The starting design is a 94-residue minibinder that rests its first and third helices against its target, acyl carrier protein from Mycobacteriales. Every structure and outcome here is a computer's prediction of how the two meet, and none has been measured.

Target sequence: MNDLQGAEDRVRGALNTALAGKVDLSGLGASDNLFDAGMTSHQTVQVMLALEDEFDVEFPDDRLNKATFSSIGSMVEALKDLA

Starting design: MKKKKKKRRKRRKRYRGILLKSLDQFLAKLKKILKKFLNNKETEEEFEKRISKEIKKIKNEAAKLVDDEEDKKEVKRQISRMSRFYLILPAENQ

Co-folded model of the target and the binder:
């Protein structure tokens, strides 16, 4: 796993791909809530798959929850623990 | 000799199209089942049983799209993961 900044950049890239521009990430910081920004539950599952592919990991069941996917920061933290 | 670790397989990448299609199918079925539940046509127990039944059908249909028995097991496992994760997230417009 690269450092935290590199992981955030990879997460943002995966989000842009999985969300296909339907959620504007450019104004969002790492702690901003993605569901408040318009990410749907359907998109959240698509994001899960995209992150697992990008980082070559599988989220354990105790990390498949709303809190893990609520922000870029929470996703980075979960991925950091998996590497 | 030390036991060799099996190389990690990128199973989700090979079947990502199938998994995304299965997610769409699940959402379409969920919409119909949710409508019955909200119209008092089903109890919570009946709703959960119907959801489980539809997940099983989608798993079996997706598994027909792959030949390898281990890949069939993996596709079914991933559909279960995706479906259960979706169900714990807030309800939303589809």
């Amino acid at each position: 796993m690269n450092d935290l900044q590199g992981a955030e950049d990879r997460v943002r890239g995966a989000l842009n791909t999985a969300l296909a521009g339907k959620v504007d990430l450019s104004g969002l910081g790492a702690s901003d809530n993605l569901f408040d920004a318009g990410m749907t539950s359907h998109q959240t599952v698509q994001v899960m798959l995209a992150l697992e592919d990008e980082f070559d990991v599988e989220f354990p069941d105790d990390r498949l929850n709303k809190a893990t996917f609520s922000s870029i920061g929470s996703m980075v933290e979960a991925l950091k623990d998996l590497a | 000799m030390k036991k060799k670790k099996k190389k990690r397989r990128k199973r989700r990448k090979r079947y990502r199209g199938i998994l995304l299609k299965s997610l769409d199918q699940f959402l379409a079925k969920l919409k119909k089942i949710l409508k019955k539940f909200l119209n008092n046509k089903e109890t919570e127990e009946e709703f959960e049983k119907r959801i489980s039944k539809e997940i099983k059908k989608i798993k079996n249909e997706a598994a027909k799209l792959v030949d390898d028995e281990e890949d069939k097991k993996e596709v079914k496992r991933q559909i279960s993961r995706m479906s259960r994760f979706y169900l714990i997230l807030p309800a939303e417009n589809q």

The binder's Leu19, Leu23, Met82, Phe85 and Tyr86 cover a largely nonpolar stretch of the target, around Val45, Met48 and Leu49. Beside it, the binder's Arg12, Arg16, Arg77 and Arg81 pair with an acidic patch formed by the target's Glu52, Asp53 and Glu58. This is our first working design, the best so far, from which each mutant is made and against which it is judged. Edited residues always belong to the binder, and the partners they touch belong to the target.

What happens when Arg8Lys, Ser80Asp and Met82Ala are made together? Arg8 only grazes Asp56, Ser80 has no lasting partner, and Met82 lies against Val45 and Leu49. The mutant is predicted to bind worse. Lys8 and Asp80 make no stable contact, and Ala82 just brushes Val45 and Met48. Lost nonpolar packing at 82 is the likeliest cause, though the edits are not tested separately.

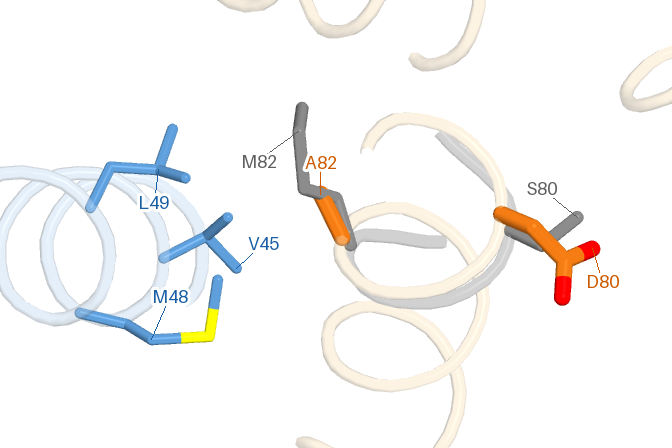
Met82Ala and Ser80Asp with the target's Val45, Met48 and Leu49, showing old side chains in gray, new ones in orange and target residues in blue. These views use one predicted model apiece and draw its polar contacts as dashes; the text goes by what most predictions agree on, which may be fewer bonds.

How does the design respond to Tyr86Phe, which removes the hydroxyl from a ring that sits against Ser41, His42 and Val45? Predicted binding is about the same, and the edit is not kept. Phe86 has the same partners, while the binder's Asn93 gains a backbone hydrogen bond to the target's Ser41. The hydroxyl seems dispensable while the ring remains.

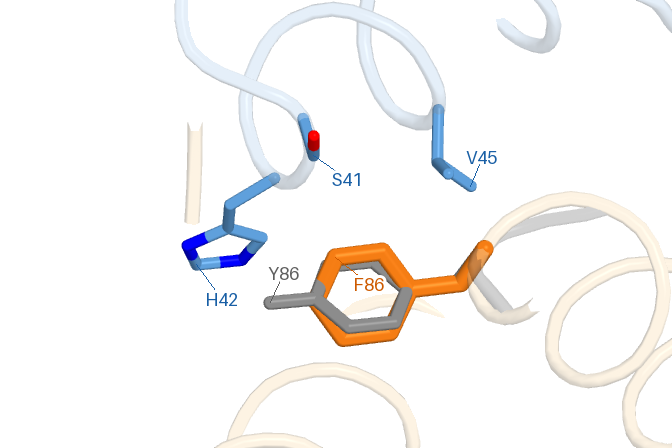
Tyr86Phe with the target's Ser41, His42 and Val45.

What about Leu19Phe, Gln78Lys and Glu92Arg? Leu19 packs against Leu49, Gln78 hydrogen-bonds to Glu58, and Glu92 rests on Thr40. This mutant is a poorer predicted binder. Lys78 forms a salt bridge with Glu52, but Phe19 hardly meets Leu49, and Arg92 brings a positive charge close to Lys66. Repulsion and looser packing may together outweigh the new bridge.

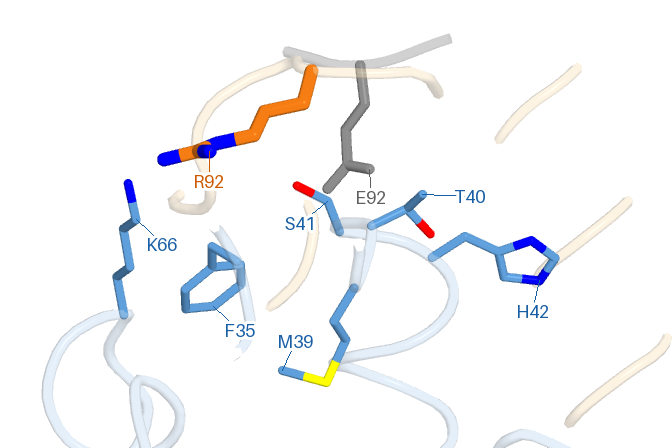
Glu92Arg with target residues including Thr40, Ser41 and Lys66.

Leu27, in the first helix, leans on the target's His42. What does Leu27Lys do? The mutant is predicted to bind far worse. Lys27 still lies against His42, but the binder's Ile88 and Pro90 lose their contacts with Asn65, Ser41 and Lys66. A long, charged side chain here may unsettle the end of the third helix.

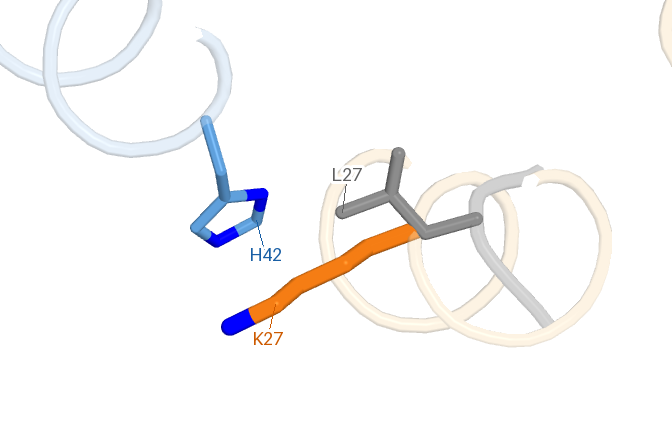
Leu27Lys with the target's His42.

And if the same leucine gives way to alanine, in Leu27Ala? The result is a better predicted binder and becomes the working design. Ala27 scarcely reaches His42, and no new contact explains the gain. Taken with the lysine result, this suggests that a small, uncharged residue leaves the histidine more room, so a contact is not always an asset.

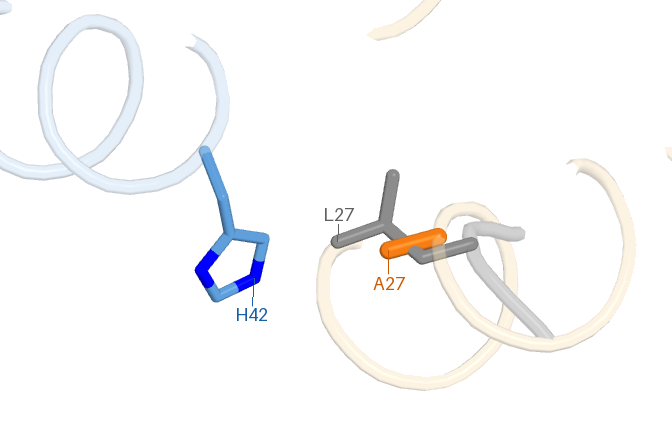
Leu27Ala with the target's His42.

Arg81 forms salt bridges with Glu52 and Glu58, packs against Glu58 and hydrogen-bonds to the backbone of Phe59. What follows from Arg81Ala? Predicted binding is much worse. Ala81 only skims Leu64, and the binder's Gln78 also loses its hydrogen bond to Glu58. Arginine's reach and its charged tip, able to donate several hydrogen bonds, probably hold this acidic region in a way alanine cannot.

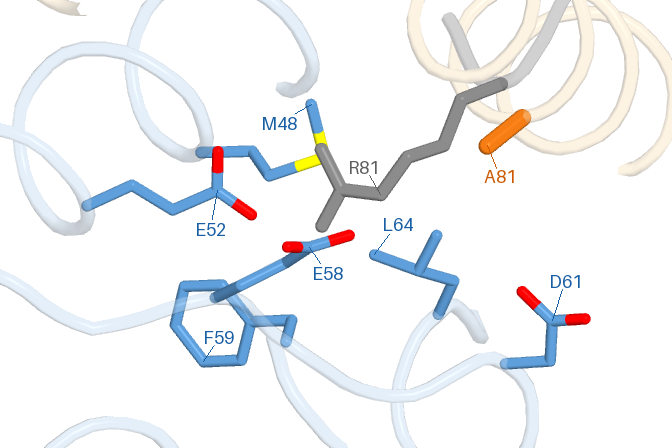
Arg81Ala with target residues including Glu52, Glu58, Phe59 and Leu64.

How do Leu23Ile, Asp24Glu and Arg81Ile fare? Leu23 covers His42 and Val45, Asp24 hydrogen-bonds to His42, and Arg81 ties into Glu52, Glu58 and Phe59. The mutant is a far poorer predicted binder, and it shifts on the target. Ile23 barely meets His42, Glu24 has no lasting partner, and Ile81 rests on Asp61. The binder's Arg16 also loses its salt bridge with Asp53. Removing Arg81 could account for much of this, given the alanine result, though the other edits may contribute.

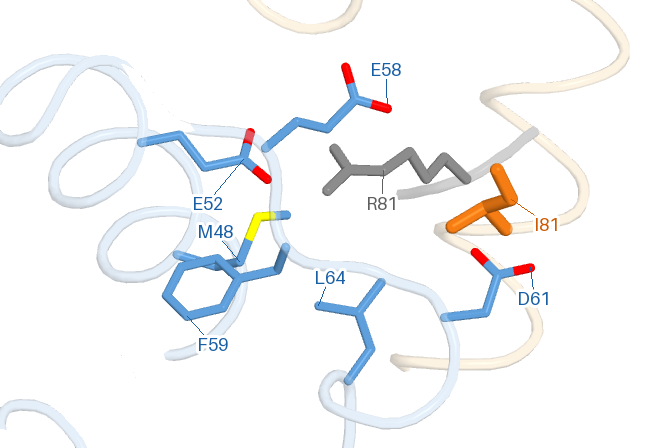
Arg81Ile with target residues including Glu52, Glu58, Phe59 and Asp61.

What of Asp24Asn, which takes the charge off a residue hydrogen-bonded to His42? Predicted binding is essentially unchanged, and the working design keeps its aspartate. Asn24 preserves the hydrogen bond, although elsewhere the binder's Arg12 loses its salt bridge with Glu52. A negative charge at 24 appears unnecessary.

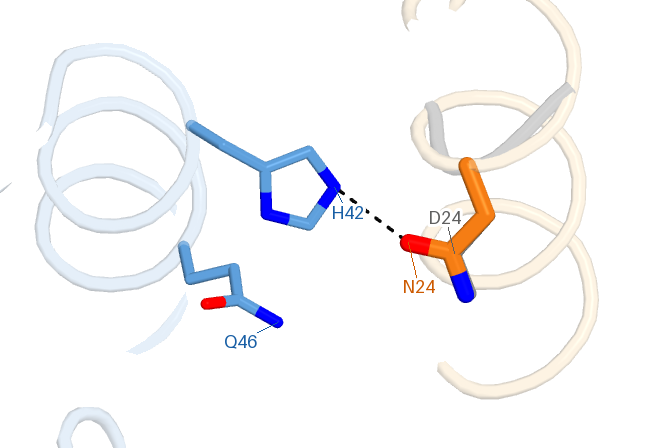
Asp24Asn with the target's His42 and Gln46.

Leu23 nestles against His42 and Val45. How does Leu23Met, another nonpolar side chain, compare? It is predicted to bind worse. Met23 makes only glancing contact with both partners. Since isoleucine also loses this packing, the spot seems to need leucine's particular shape as well as its hydrophobicity.

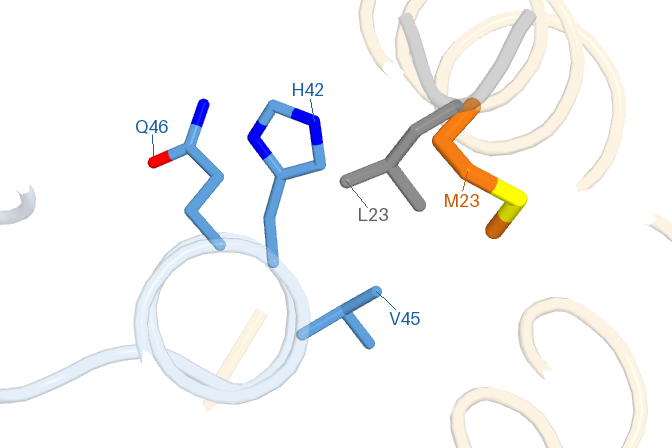
Leu23Met with the target's His42, Val45 and Gln46.

What comes of combining Asp24Ala, Ile88Lys and Pro90Val? Asp24 hydrogen-bonds to His42, Ile88 packs against Asn65, and Pro90 lies on Lys66 while its backbone hydrogen-bonds to Ser41. This mutant is predicted to bind better, and all three edits pass into the working design. Ala24 and Val90 only brush His42 and Ser41, respectively, but Lys88 hydrogen-bonds to the backbone of Leu64. The binder's Asn93 gains a hydrogen bond to Lys66, and its Arg81 now packs against Met48. The end of the third helix may be better seated, though no single edit can take the credit.

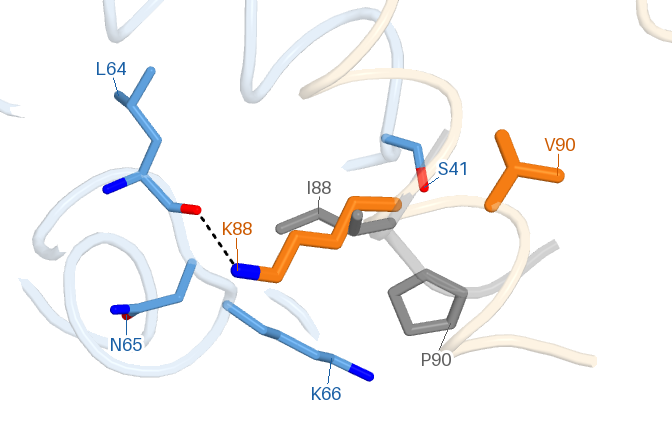
Ile88Lys and Pro90Val with the target's Ser41, Leu64, Asn65 and Lys66.

Phe37 lies in the first helix without a stable target contact. What is the effect of Phe37Lys? The mutant is about as good a predicted binder as before, and is not carried forward. Lys37 finds no partner either, so the position probably lies too far from the interface to matter much.

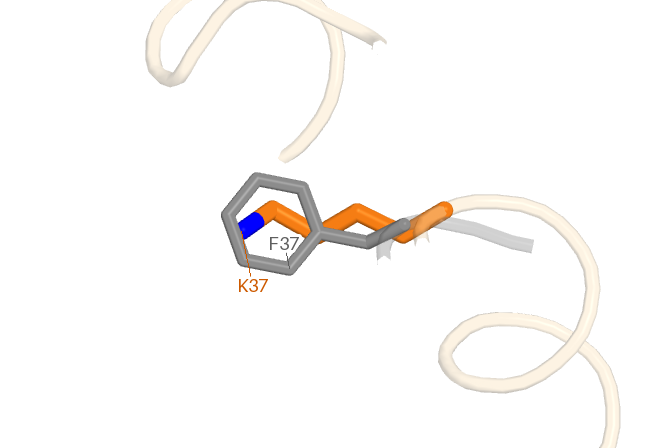
Phe37Lys, with no target residue close enough to be drawn.

Where do Arg12Tyr, Ala24Gly and Tyr86Arg lead? Arg12 currently bridges to Glu52 and Asp53 and hydrogen-bonds to the backbone of Val57. Ala24 grazes His42, and Tyr86 covers Ser41, His42 and Val45. The mutant is predicted to bind much worse, and cannot be placed reliably on the target, so its contacts are unknown. Plausibly, tyrosine gives up the charge pairing, glycine weakens the helix, and arginine suits Val45 poorly, but their shares cannot be separated.

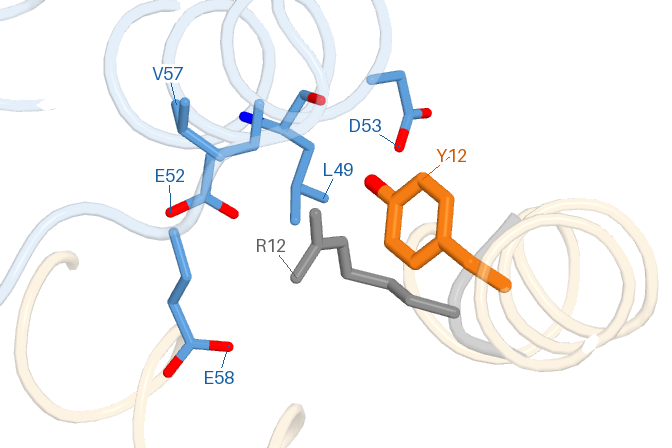
Arg12Tyr, laid onto the working design's pose, with target residues including Glu52, Asp53 and Val57.

How about Lys6His, Arg81Tyr and Phe85Val? Lys6 has no regular partner. Arg81 packs against Met48 and Leu64 besides binding Glu52, Glu58 and Phe59, and Phe85 sits among Thr44, Val45, Met48, Leu64, Asn65 and Phe69. A far poorer predicted binder results. His6 just reaches Asp56. Tyr81 hydrogen-bonds to Glu52 and the Phe59 backbone but cannot form salt bridges, and Val85 packs only against Met48 and Leu64. Lost charge and an underfilled pocket probably both count.

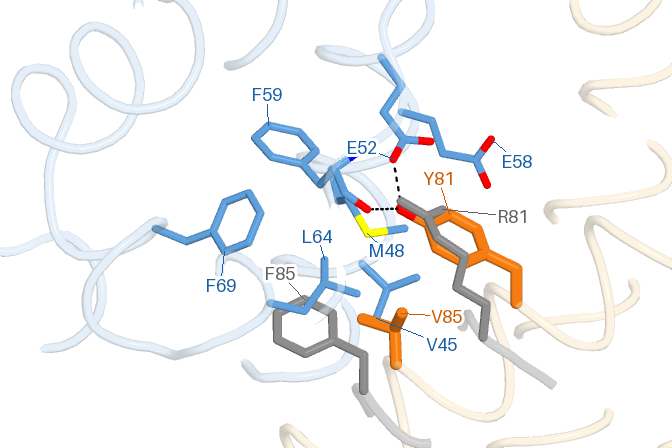
Arg81Tyr and Phe85Val with target residues including Met48, Glu52, Glu58, Leu64 and Phe69.

What do Met82Gly, Phe85Leu and Tyr86Lys do? The original residues all meet Val45, with Met82 extending to Leu49, Phe85 to the pocket between Thr44 and Phe69, and Tyr86 to Ser41 and His42. Predicted binding falls sharply. Gly82 hardly touches Val45, Leu85 keeps most partners but loses Thr44, and Lys86 lies on His42 and Val45, hydrogen-bonding to the histidine. The binder's Leu23 also comes away from both. Thinning the nonpolar cover around Val45 is a likely cause, and glycine may loosen the helix too.

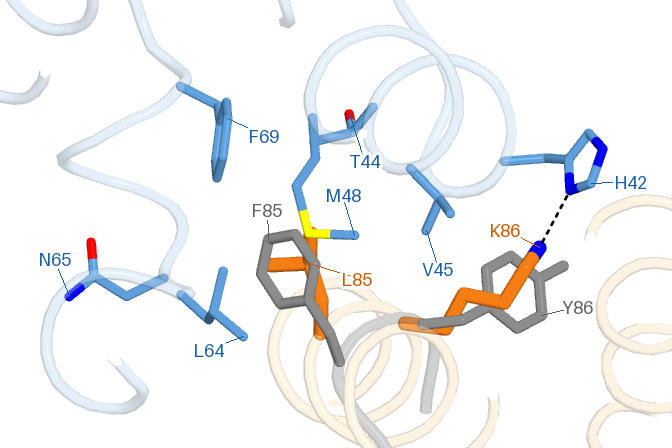
Phe85Leu and Tyr86Lys with target residues including His42, Thr44, Val45 and Phe69.

How does the first helix take Arg12Lys, Leu23Gln and Ala24Val? Arg12 holds Glu52, Asp53 and the Val57 backbone, Leu23 packs against His42 and Val45, and Ala24 skims His42. The mutant is predicted to bind worse. Lys12 keeps the Glu52 bridge and rests on Leu49 but loses Asp53 and Val57, although the binder's Lys13 now pairs with Asp53. Gln23 and Val24 only graze His42. Leucine's lost packing probably hurts again, and lysine may be an incomplete substitute for arginine.

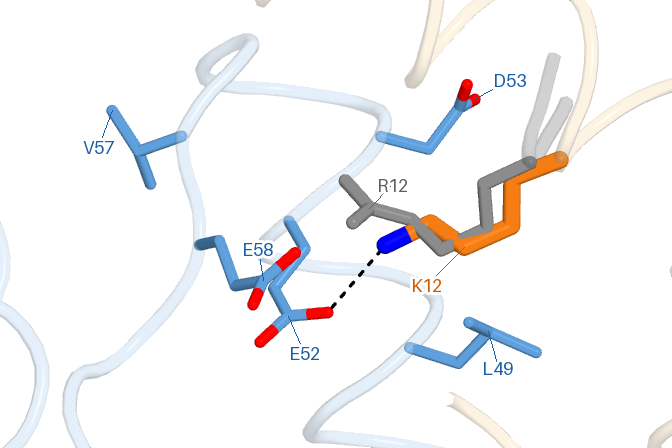
Arg12Lys with the target's Leu49, Glu52, Asp53, Val57 and Glu58.

What is the outcome of Arg81Ser, Phe85Met and Glu92Ala? Arg81 grips Glu52, Glu58 and Phe59, Phe85 occupies the pocket beside Met48, and Glu92 now just brushes Lys66. This is a much poorer predicted binder. Ser81 barely reaches Leu64, and Ala92 has no stable contact. Met85 keeps Leu64, Asn65 and Phe69 but leaves Thr44, Val45 and Met48. Losing Arg81 may be enough by itself, and the partly vacated pocket could add to the cost.

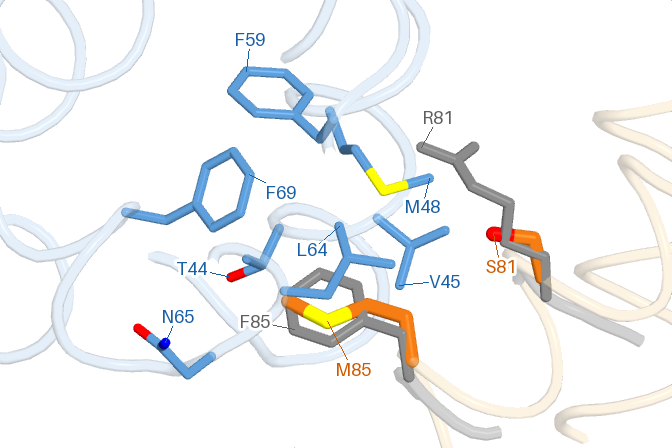
Phe85Met and Arg81Ser with target residues including Val45, Met48, Phe59 and Leu64.

And Arg16Met, Met82Arg and Tyr86Arg? Arg16 forms a salt bridge with Asp53, Met82 covers Val45 and Leu49, and Tyr86 lies against Ser41, His42 and Val45. The mutant is predicted to bind far worse, with a placement too uncertain to read contacts from. The likely trouble is that the edits remove charge opposite an acidic residue and add it opposite a nonpolar surface.

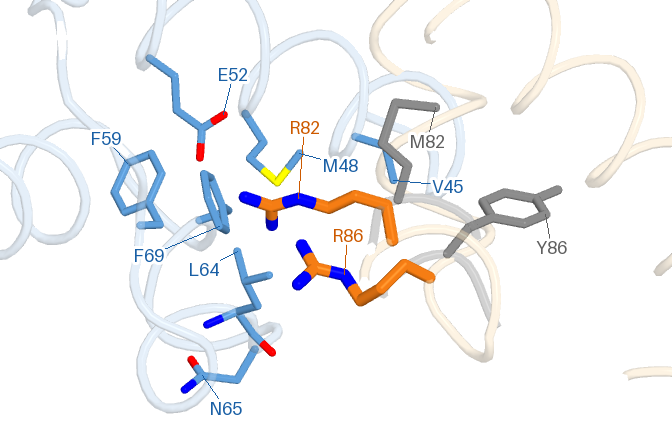
Tyr86Arg and Met82Arg, laid onto the working design's pose, with target residues including Val45, Met48 and Leu64.

The best design overall carries Leu27Ala together with Asp24Ala, Ile88Lys and Pro90Val. It is predicted to bind far better than the starting design, and its interface is modelled with confidence.

Final design: MKKKKKKRRKRRKRYRGILLKSLAQFAAKLKKILKKFLNNKETEEEFEKRISKEIKKIKNEAAKLVDDEEDKKEVKRQISRMSRFYLKLVAENQ

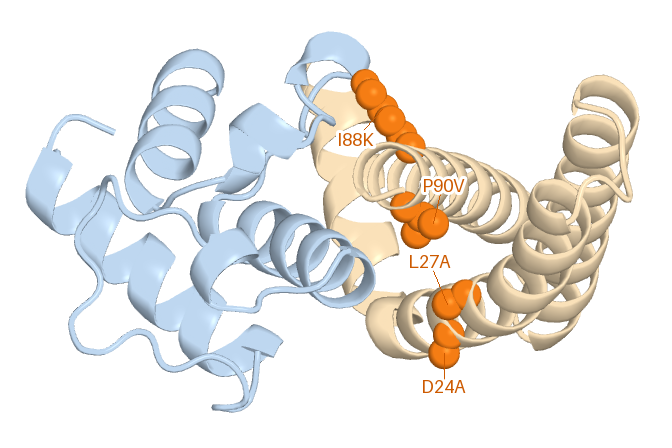
The whole final complex, with the target in pale blue, the binder in pale orange and the side chains that differ from the start as orange spheres.

For this target, the predictions favor a close-fitting nonpolar center with positive charge beside it. In the center, the binder does best with leucine at 23 against the target's His42 and Val45, methionine at 82 over Val45 and Leu49, phenylalanine at 85 in the pocket lined by Met48, Leu64 and Phe69, and either tyrosine or phenylalanine at 86. The evidence for Met82 and Phe85 comes only from combined edits. At the acidic patch, the clearest preference is for Arg81, reaching the target's Glu52, Glu58 and Phe59 backbone, with Arg12 and Arg16 supplying further salt bridges to Glu52 and Asp53.

At the edges, the predictions favor a small, uncharged residue at 27 facing His42 and, as a set, Ala24, Lys88 and Val90, with the lysine reaching the target's Leu64 backbone. They weigh against replacing Arg81 or Leu23 and against lysine at 27. More tentatively, they also discourage shrinking or charging the side chains over the target's Val45, and placing arginine at 92 beside its Lys66.